Researcher: The binder covers a mostly helical surface of the UPF0342 protein QX99_01092 from Weissella, where methionines and aromatic side chains lie among polar ones. It is an 88-residue minibinder.

Target: MINIYDNVNAVATDLRETAQYKTLRDAVEALNGNAEAKAVFQRFQQAQMEINQSMQAGQEPAPEQVGAWQEIAGEMDKHDALKTMMEAEQAVNQLLMEINNIITKPIAELYGQD

Starting binder: SPSPSPEERKRARLRIFRAIFDAASAELFGGGANPEEVRRRAEELLEEALRLVGPEEFRRLFAELEESYLGPLTPEWLRELAERVARQ

Backbone model:
């Protein structure tokens, strides 16, 4: 009997030892030590969540919500800690995409995709 | 020729908005998003909008959203995709 979840949990454990994860961990710790950058990031997360909630409810977000999101996105670019964290997130996301491609390859092969 | 209903325009506009916003968000963060998945879902949304309102109104709605609120953050690949979709 195959227990796929034991192997998946082992991958998650190994993820913590990757250079990509460690870089993201360090970037998150640096951000948590920078109250101004952290506050900007939290405002951006809130603005994005509000827009997503409007769209999930079938409603176009108000122009003011979009404008606020755009302004906060521009403010994030002014903080090296946020730029570093975003770059570290991209590296982890690339690693996760590579893992997902490996896992899903048998399914892609059924449809003639490689 | 019949023009799209207000409801059809509203549904198409929301689909175009979602395509632009998701593309802009993925470009900015990368947020766990598979680039091919993001692109595929954007194409689906744009094609649904095209089916709702036709090519003339689709171009108008996309231009309005891009110019009004989302333009600076709209990725070039999404503009190219919208142009290809509109030519169908």
């Amino acid at each position: 009997m195959i227990n796929i979840y034991d192997n998946v949990n082992a991958v998650a454990t190994d993820l913590r030892e990757t250079a990509q994860y460690k870089t993201l961990r360090d970037a998150v710790e640096a951000l948590n030590g920078n109250a101004e950058a952290k506050a900007v990031f939290q405002r951006f997360q809130q603005a994005q969540m509000e827009i997503n909630q409007s769209m999930q409810a079938g409603q176009e977000p108000a122009p003011e919500q979009v404008g606020a999101w755009q302004e906060i996105a521009g403010e994030m670019d002014k903080h090296d800690a946020l730029k570093t964290m975003m770059e570290a997130e991209q590296a982890v996301n690339q690693l996760l995409m590579e893992i997902n491609n490996i896992i899903t390859k048998p399914i892609a092969e059924l449809y003639g995709q490689d | 020729s019949p023009s799209p209903s207000p409801e059809e325009r509203k549904r198409a506009r929301l689909r175009i908005f979602r395509a632009i916003f998701d593309a802009a968000s993925a470009e900015l963060f990368g947020g766990g998003a598979n680039p091919e998945e993001v692109r595929r879902r954007a194409e689906e949304l744009l094609e649904e909008a095209l089916r709702l309102v036709g090519p003339e109104e689709f171009r108008r709605l996309f231009a309005e959203l891009e110019e009004s609120y989302l333009g600076p953050l709209t990725p070039e690949w999404l503009r190219e995709l919208a142009e290809r979709v509109a030519r169908q």

Modeller: All structures and outcomes here are predictions, and none rests on measured binding. Each mutant is built on the current lead and compared with it.

Researcher: What about tyrosine in place of both Arg13, in the binder's first helix, and Leu73, in a loop?

Modeller: The pair is predicted to be harmful. Arg13 forms a salt bridge with target Glu60, and Leu73 rests on target Trp69 and Gln70. Tyrosine cannot replace that charge, but the mutant has no reliable pose to show what goes wrong.

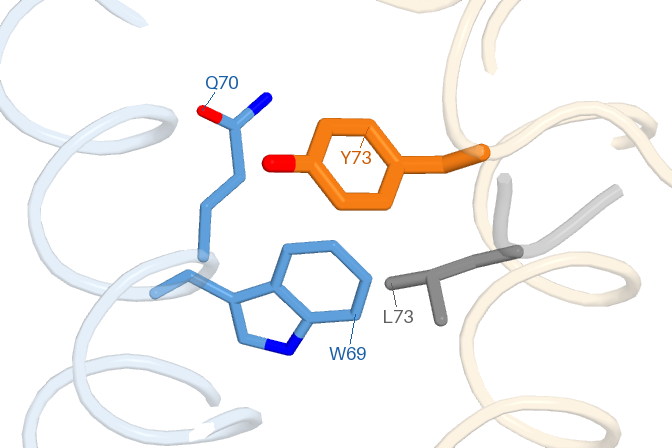
Tyrosine in place of Leu73 near target Trp69 and Gln70, with old side chains gray, new ones orange and target residues blue. In every panel, a dashed line is a polar contact in that particular model; the text follows the consensus of the predictions, so the two can differ.

Researcher: And glutamate in place of Arg18 with alanine in place of Phe21, both in the first helix?

Modeller: They are predicted to be very harmful, leaving the pose uncertain. Arg18 lies against target Met55, while Phe21 nestles among target Gln48, Ile51, Met55 and Trp69. Alanine is probably too small for that space.

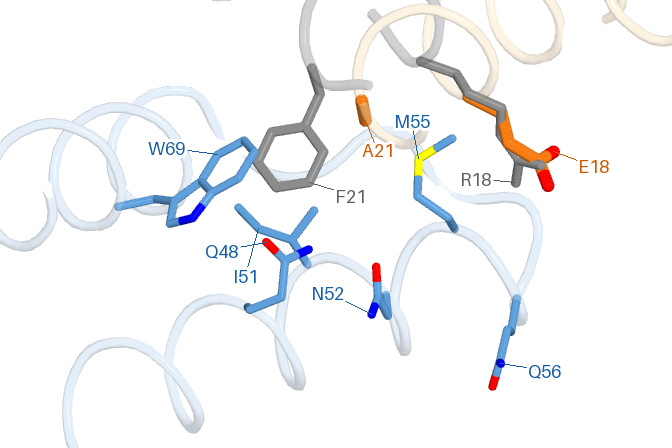
Alanine in place of Phe21 and glutamate in place of Arg18, with target Gln48, Ile51, Met55 and Trp69.

Researcher: Tyrosine in place of Leu14, in that helix, with leucine in place of loop residue Asn34?

Modeller: This too is predicted to be very harmful. Leu14 fits against target Met55, Gly58 and Glu60, and Asn34 against target Met97. With no dependable pose, neither substitution can be singled out.

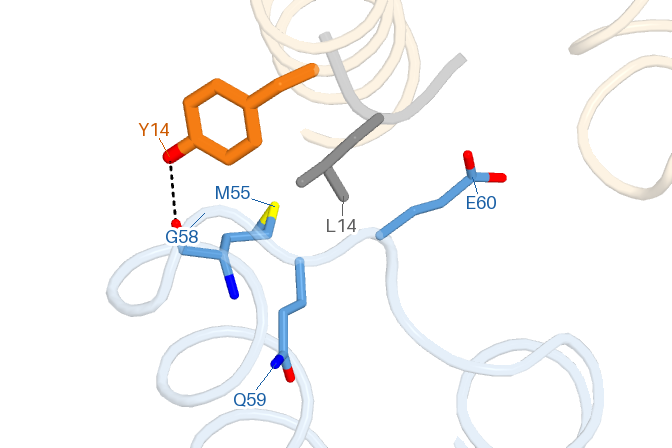
Tyrosine in place of Leu14, with target Met55, Gly58 and Glu60.

Researcher: Phenylalanine in place of both first-helix Lys10 and loop residue Leu28?

Modeller: That is predicted to be harmful. Phe10 leans on target Gly58, which lysine only grazes, and Phe28 brushes target Ala73 and Met86, where leucine has no stable contact. These small gains don't explain the setback.

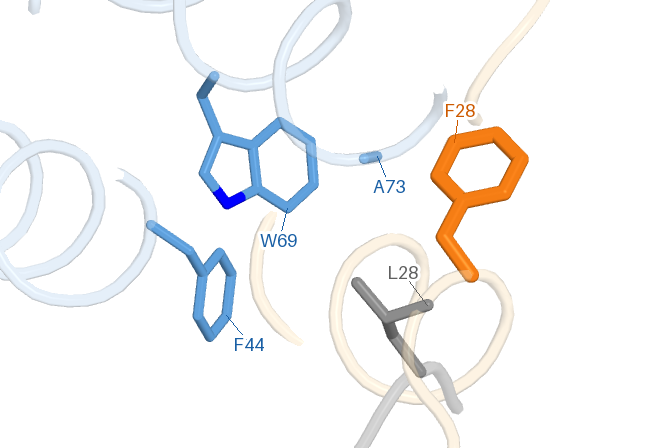
Phenylalanine in place of Leu28, with target Phe44, Trp69 and Ala73.

Researcher: What does glutamate in place of Arg18 do alone?

Modeller: It is predicted to be harmless, with little change. Glutamate still lies against target Met55, and binder Tyr69 gains a hydrogen bond to target Glu60. Charge seems unimportant here, which implicates the loss of Phe21 in the earlier pair.

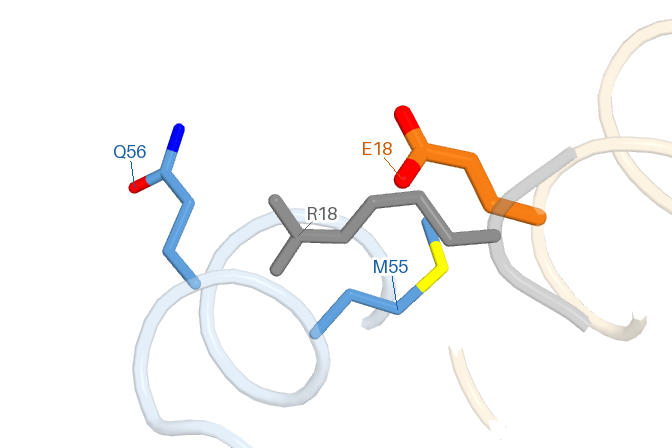
Glutamate in place of Arg18, with target Met55 and Gln56.

Researcher: Glutamate in place of Arg13, with valine in place of Ala24 further along the helix?

Modeller: The combination is predicted to be very harmful, and no convincing pose emerges. Glutamate may repel target Glu60, arginine's partner. Valine also adds bulk where alanine just reaches target Trp69, so either could contribute.

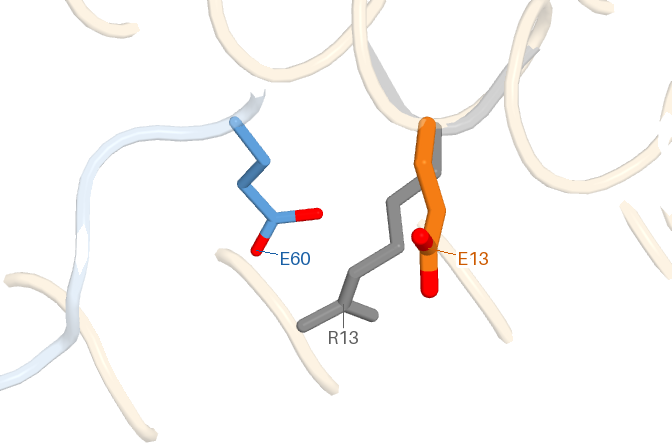
Glutamate in place of Arg13 near target Glu60, with the mutant laid onto the earlier pose.

Researcher: Isoleucine in place of Leu14?

Modeller: This is predicted to be neutral. Isoleucine keeps target Gly58 and Glu60 and trades Met55 for Gln59, while binder Tyr69 hydrogen-bonds to target Glu60. A similarly sized aliphatic side chain apparently serves as well.

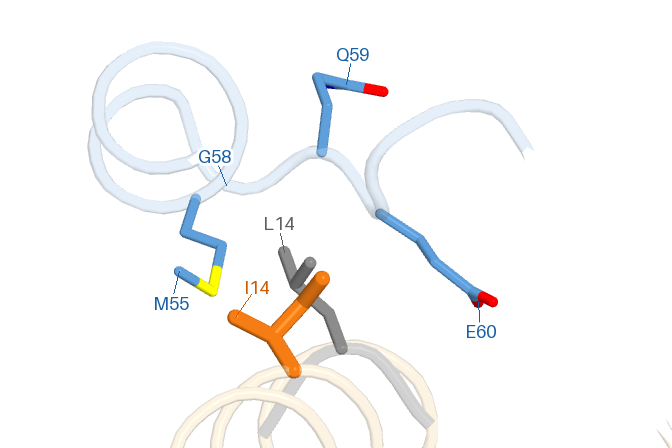
Isoleucine in place of Leu14, with target Met55, Gly58, Gln59 and Glu60.

Researcher: Histidine in place of Leu14, with threonine in place of loop residue Gly31?

Modeller: Together they are predicted to be harmful, with no trustworthy pose. A polar ring may suit leucine's site beside target Met55 poorly, or threonine may restrict the loop where glycine skims target Asn93.

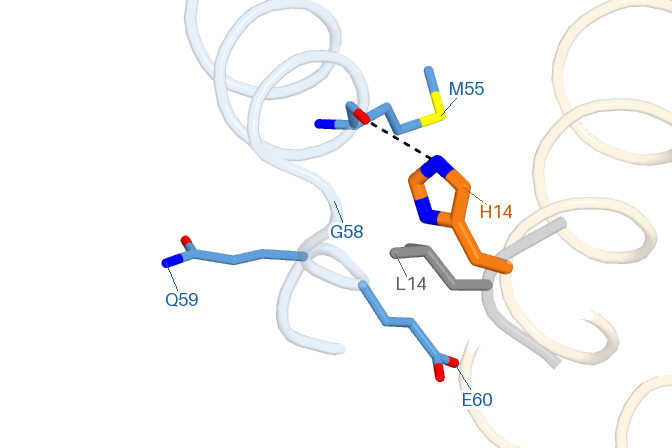
Histidine in place of Leu14, with target Met55, Gly58 and Glu60.

Researcher: Isoleucine in place of Arg18, with tyrosine in place of Leu73?

Modeller: The pair is predicted to be harmless, leaving things about level. Ile18 keeps target Met55, and Tyr73 keeps target Gln70 but loses Trp69. That tolerance suggests Arg13 was the costlier loss in the double tyrosine mutant.

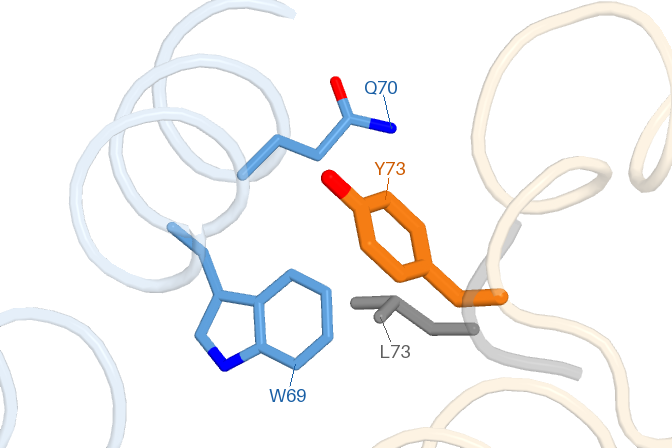
Tyrosine in place of Leu73, with target Trp69 and Gln70.

Researcher: Proline in place of loop residue Phe29?

Modeller: Proline is predicted to be helpful, and this mutant becomes the current lead. It keeps target Met76 and Met86 and exchanges Phe44 for Leu82. The backbone of binder Gly30 gains a hydrogen bond to target Glu89, perhaps because proline's rigid ring sets the loop's shape.

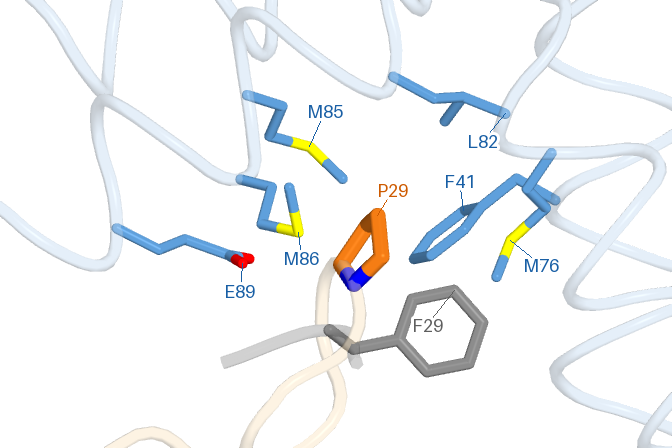
Proline in place of Phe29 near target Met76, Leu82, Met86 and Glu89, with the old binder laid onto the new pose.

Researcher: Leucine in place of both Arg13 and Phe17, in the first helix?

Modeller: They are predicted to be very harmful. Leu13 touches target Glu60 without a salt bridge, and Leu17 keeps target Met55 and Pro61 but loses Val66. Binder Tyr69 also leaves target Pro63. A new hydrogen bond from binder Arg18 to target Asn52 apparently cannot compensate.

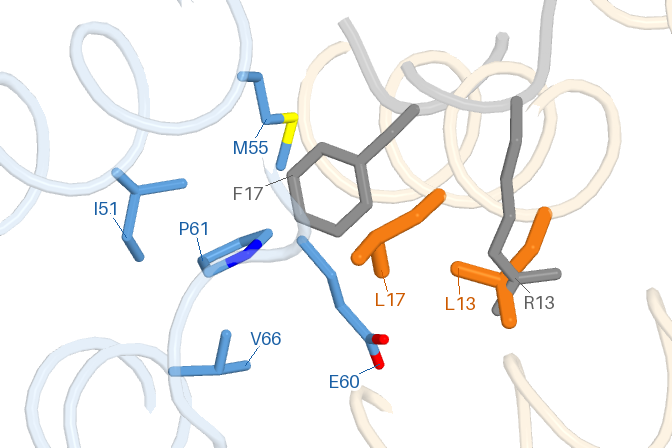
Leucine in place of Phe17 and Arg13, with target Met55, Glu60, Pro61 and Val66.

Researcher: Valine in place of Ala33 and isoleucine in place of Leu70, both in loops?

Modeller: This mutant is predicted to be helpful and takes over as the current lead. Alanine only grazes target Asn93, whereas valine fits among target Glu89, Val92, Asn93 and Leu96. Ile70 loses leucine's faint touch on target Val66. Valine's extra nonpolar surface is the likelier cause, though contacts also shift elsewhere.

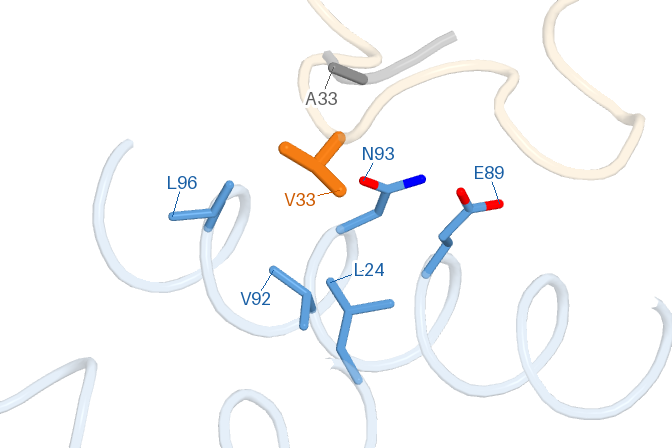
Valine in place of Ala33, with target Glu89, Val92, Asn93 and Leu96.

Researcher: Aspartate in place of Glu36, in the second helix?

Modeller: It is predicted to be harmless, with no real gain. Glutamate brushes target Asn100, and aspartate brushes that and Met97. Such glancing contacts probably contribute little.

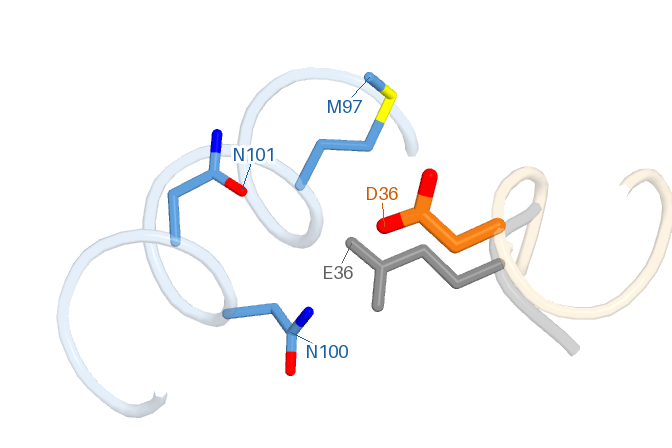
Aspartate in place of Glu36, with target Met97 and Asn100.

Researcher: Aspartate in place of Phe17?

Modeller: That is predicted to be harmful. The ring's contacts with target Met55 and Pro61 vanish, and a negative charge sits close to target Glu60. Repulsion and lost packing probably outweigh the hydrogen bonds gained elsewhere.

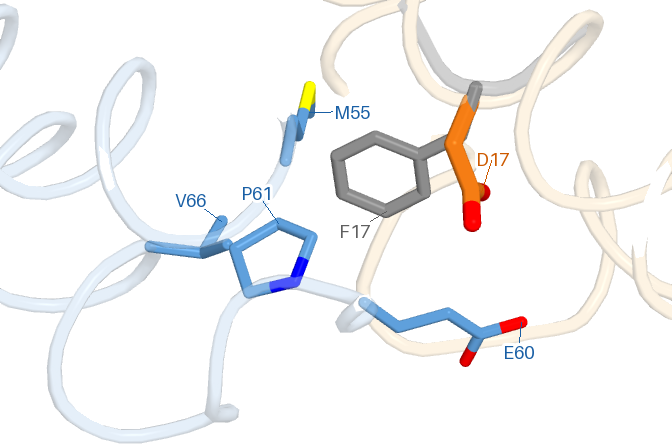
Aspartate in place of Phe17, with target Met55, Glu60 and Pro61.

Researcher: Alanine in place of Leu73?

Modeller: The substitution is predicted to be neutral. Alanine keeps target Trp69 and loses Gln70, while binder Ala24 and Leu28 settle against target Trp69 and Ala73, respectively. Size seems to matter little here.

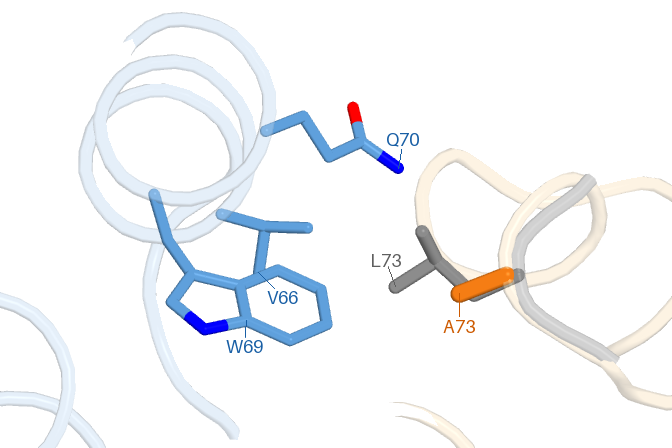
Alanine in place of Leu73, with target Trp69 and Gln70.

Researcher: Asparagine in place of Arg13, with alanine in place of Val33?

Modeller: These are predicted to be harmful. The salt bridge to target Glu60 becomes a neutral hydrogen bond, and valine's packing shrinks to a light touch on target Asn93. Either loss could be responsible.

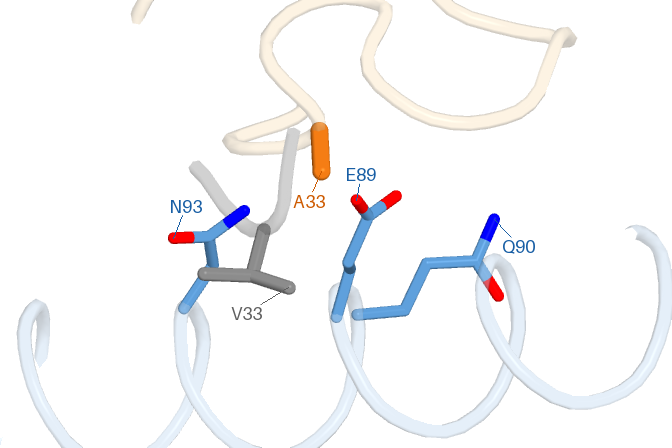
Alanine in place of Val33 near target Glu89 and Asn93, with the old binder laid onto the new pose.

Researcher: Leucine in place of Phe17, with methionine in place of second-helix Pro35?

Modeller: The pair is predicted to be harmless, about matching the current lead. Leu17 retains target Met55, Glu60 and Pro61. Met35 loses target Met97 but stays against Asn93, adding a backbone hydrogen bond to it. Leucine's adequacy here hints that losing Arg13 drove the double leucine result.

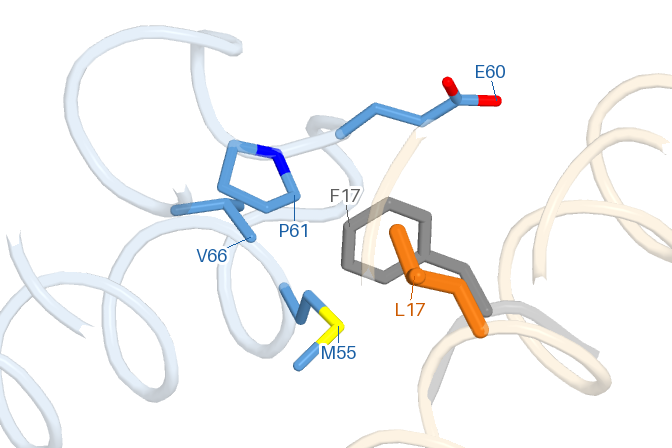
Leucine in place of Phe17, with target Met55, Glu60 and Pro61.

Researcher: Serine in place of Pro35, with alanine in place of loop residue Tyr69?

Modeller: This mutant is predicted to be helpful and becomes the current lead. Proline packs against target Asn93 and Met97, whereas serine hydrogen-bonds to Asn93 through both backbone and side chain. Ala69 gives up tyrosine's hydrogen bonds to target Glu60 and Pro61, keeps Pro63 and Val66, and gains a backbone bond to Gln70. Binder Ser25 also regains its bond to target Gln48. The credit can't be divided between the substitutions.

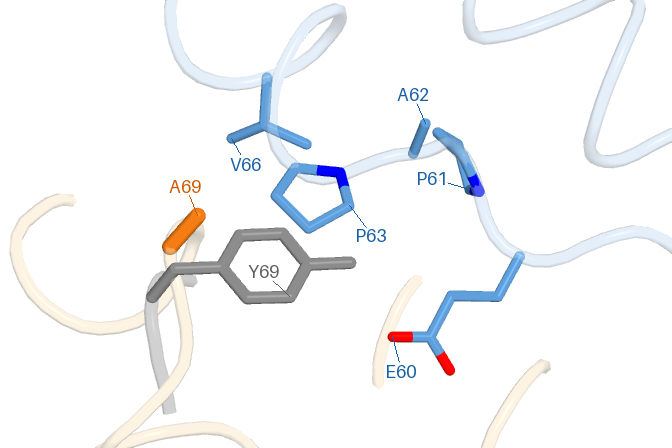
Alanine in place of Tyr69, with target Glu60, Pro61, Pro63 and Val66.

Researcher: Which design is best overall?

Modeller: That one, predicted to be far better than the start, with a confidently modelled interface. It carries forward Pro29, Val33, Ser35, Ala69 and Ile70, the last now resting on target Val66 and Trp69.

Final binder: SPSPSPEERKRARLRIFRAIFDAASAELPGGGVNSEEVRRRAEELLEEALRLVGPEEFRRLFAELEESAIGPLTPEWLRELAERVARQ

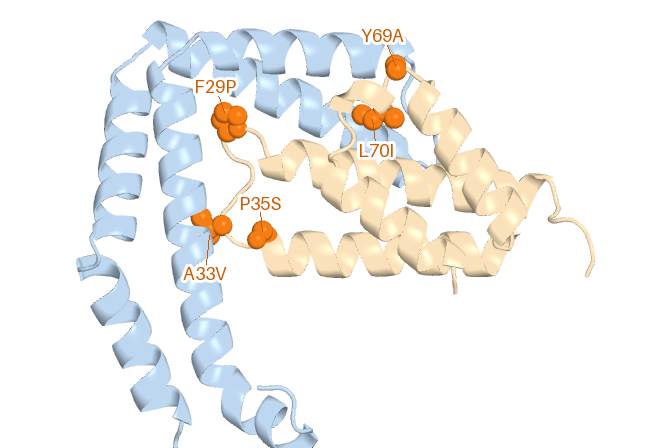
The final complex, with the target pale blue, the binder pale orange and side chains that differ from the start as orange spheres.

Researcher: So what does this target want from a binder?

Modeller: The predictions favor a first helix with Arg13 facing target Glu60, leucine or isoleucine at 14, a large nonpolar side chain at 17, and Phe21 against target Ile51, Met55 and Trp69. Beyond it, they favor Pro29 against target Met76, Leu82 and Met86, Val33 beside target Val92 and Leu96, and Ser35 bonding to target Asn93, in company with a small residue at 69. Binder positions 18, 36 and 73 appear tolerant.

They argue against a negative charge near target Glu60. Replacing Arg13, shrinking Phe21 and putting a ring at 14 also look unfavorable, though those warnings rest on paired substitutions.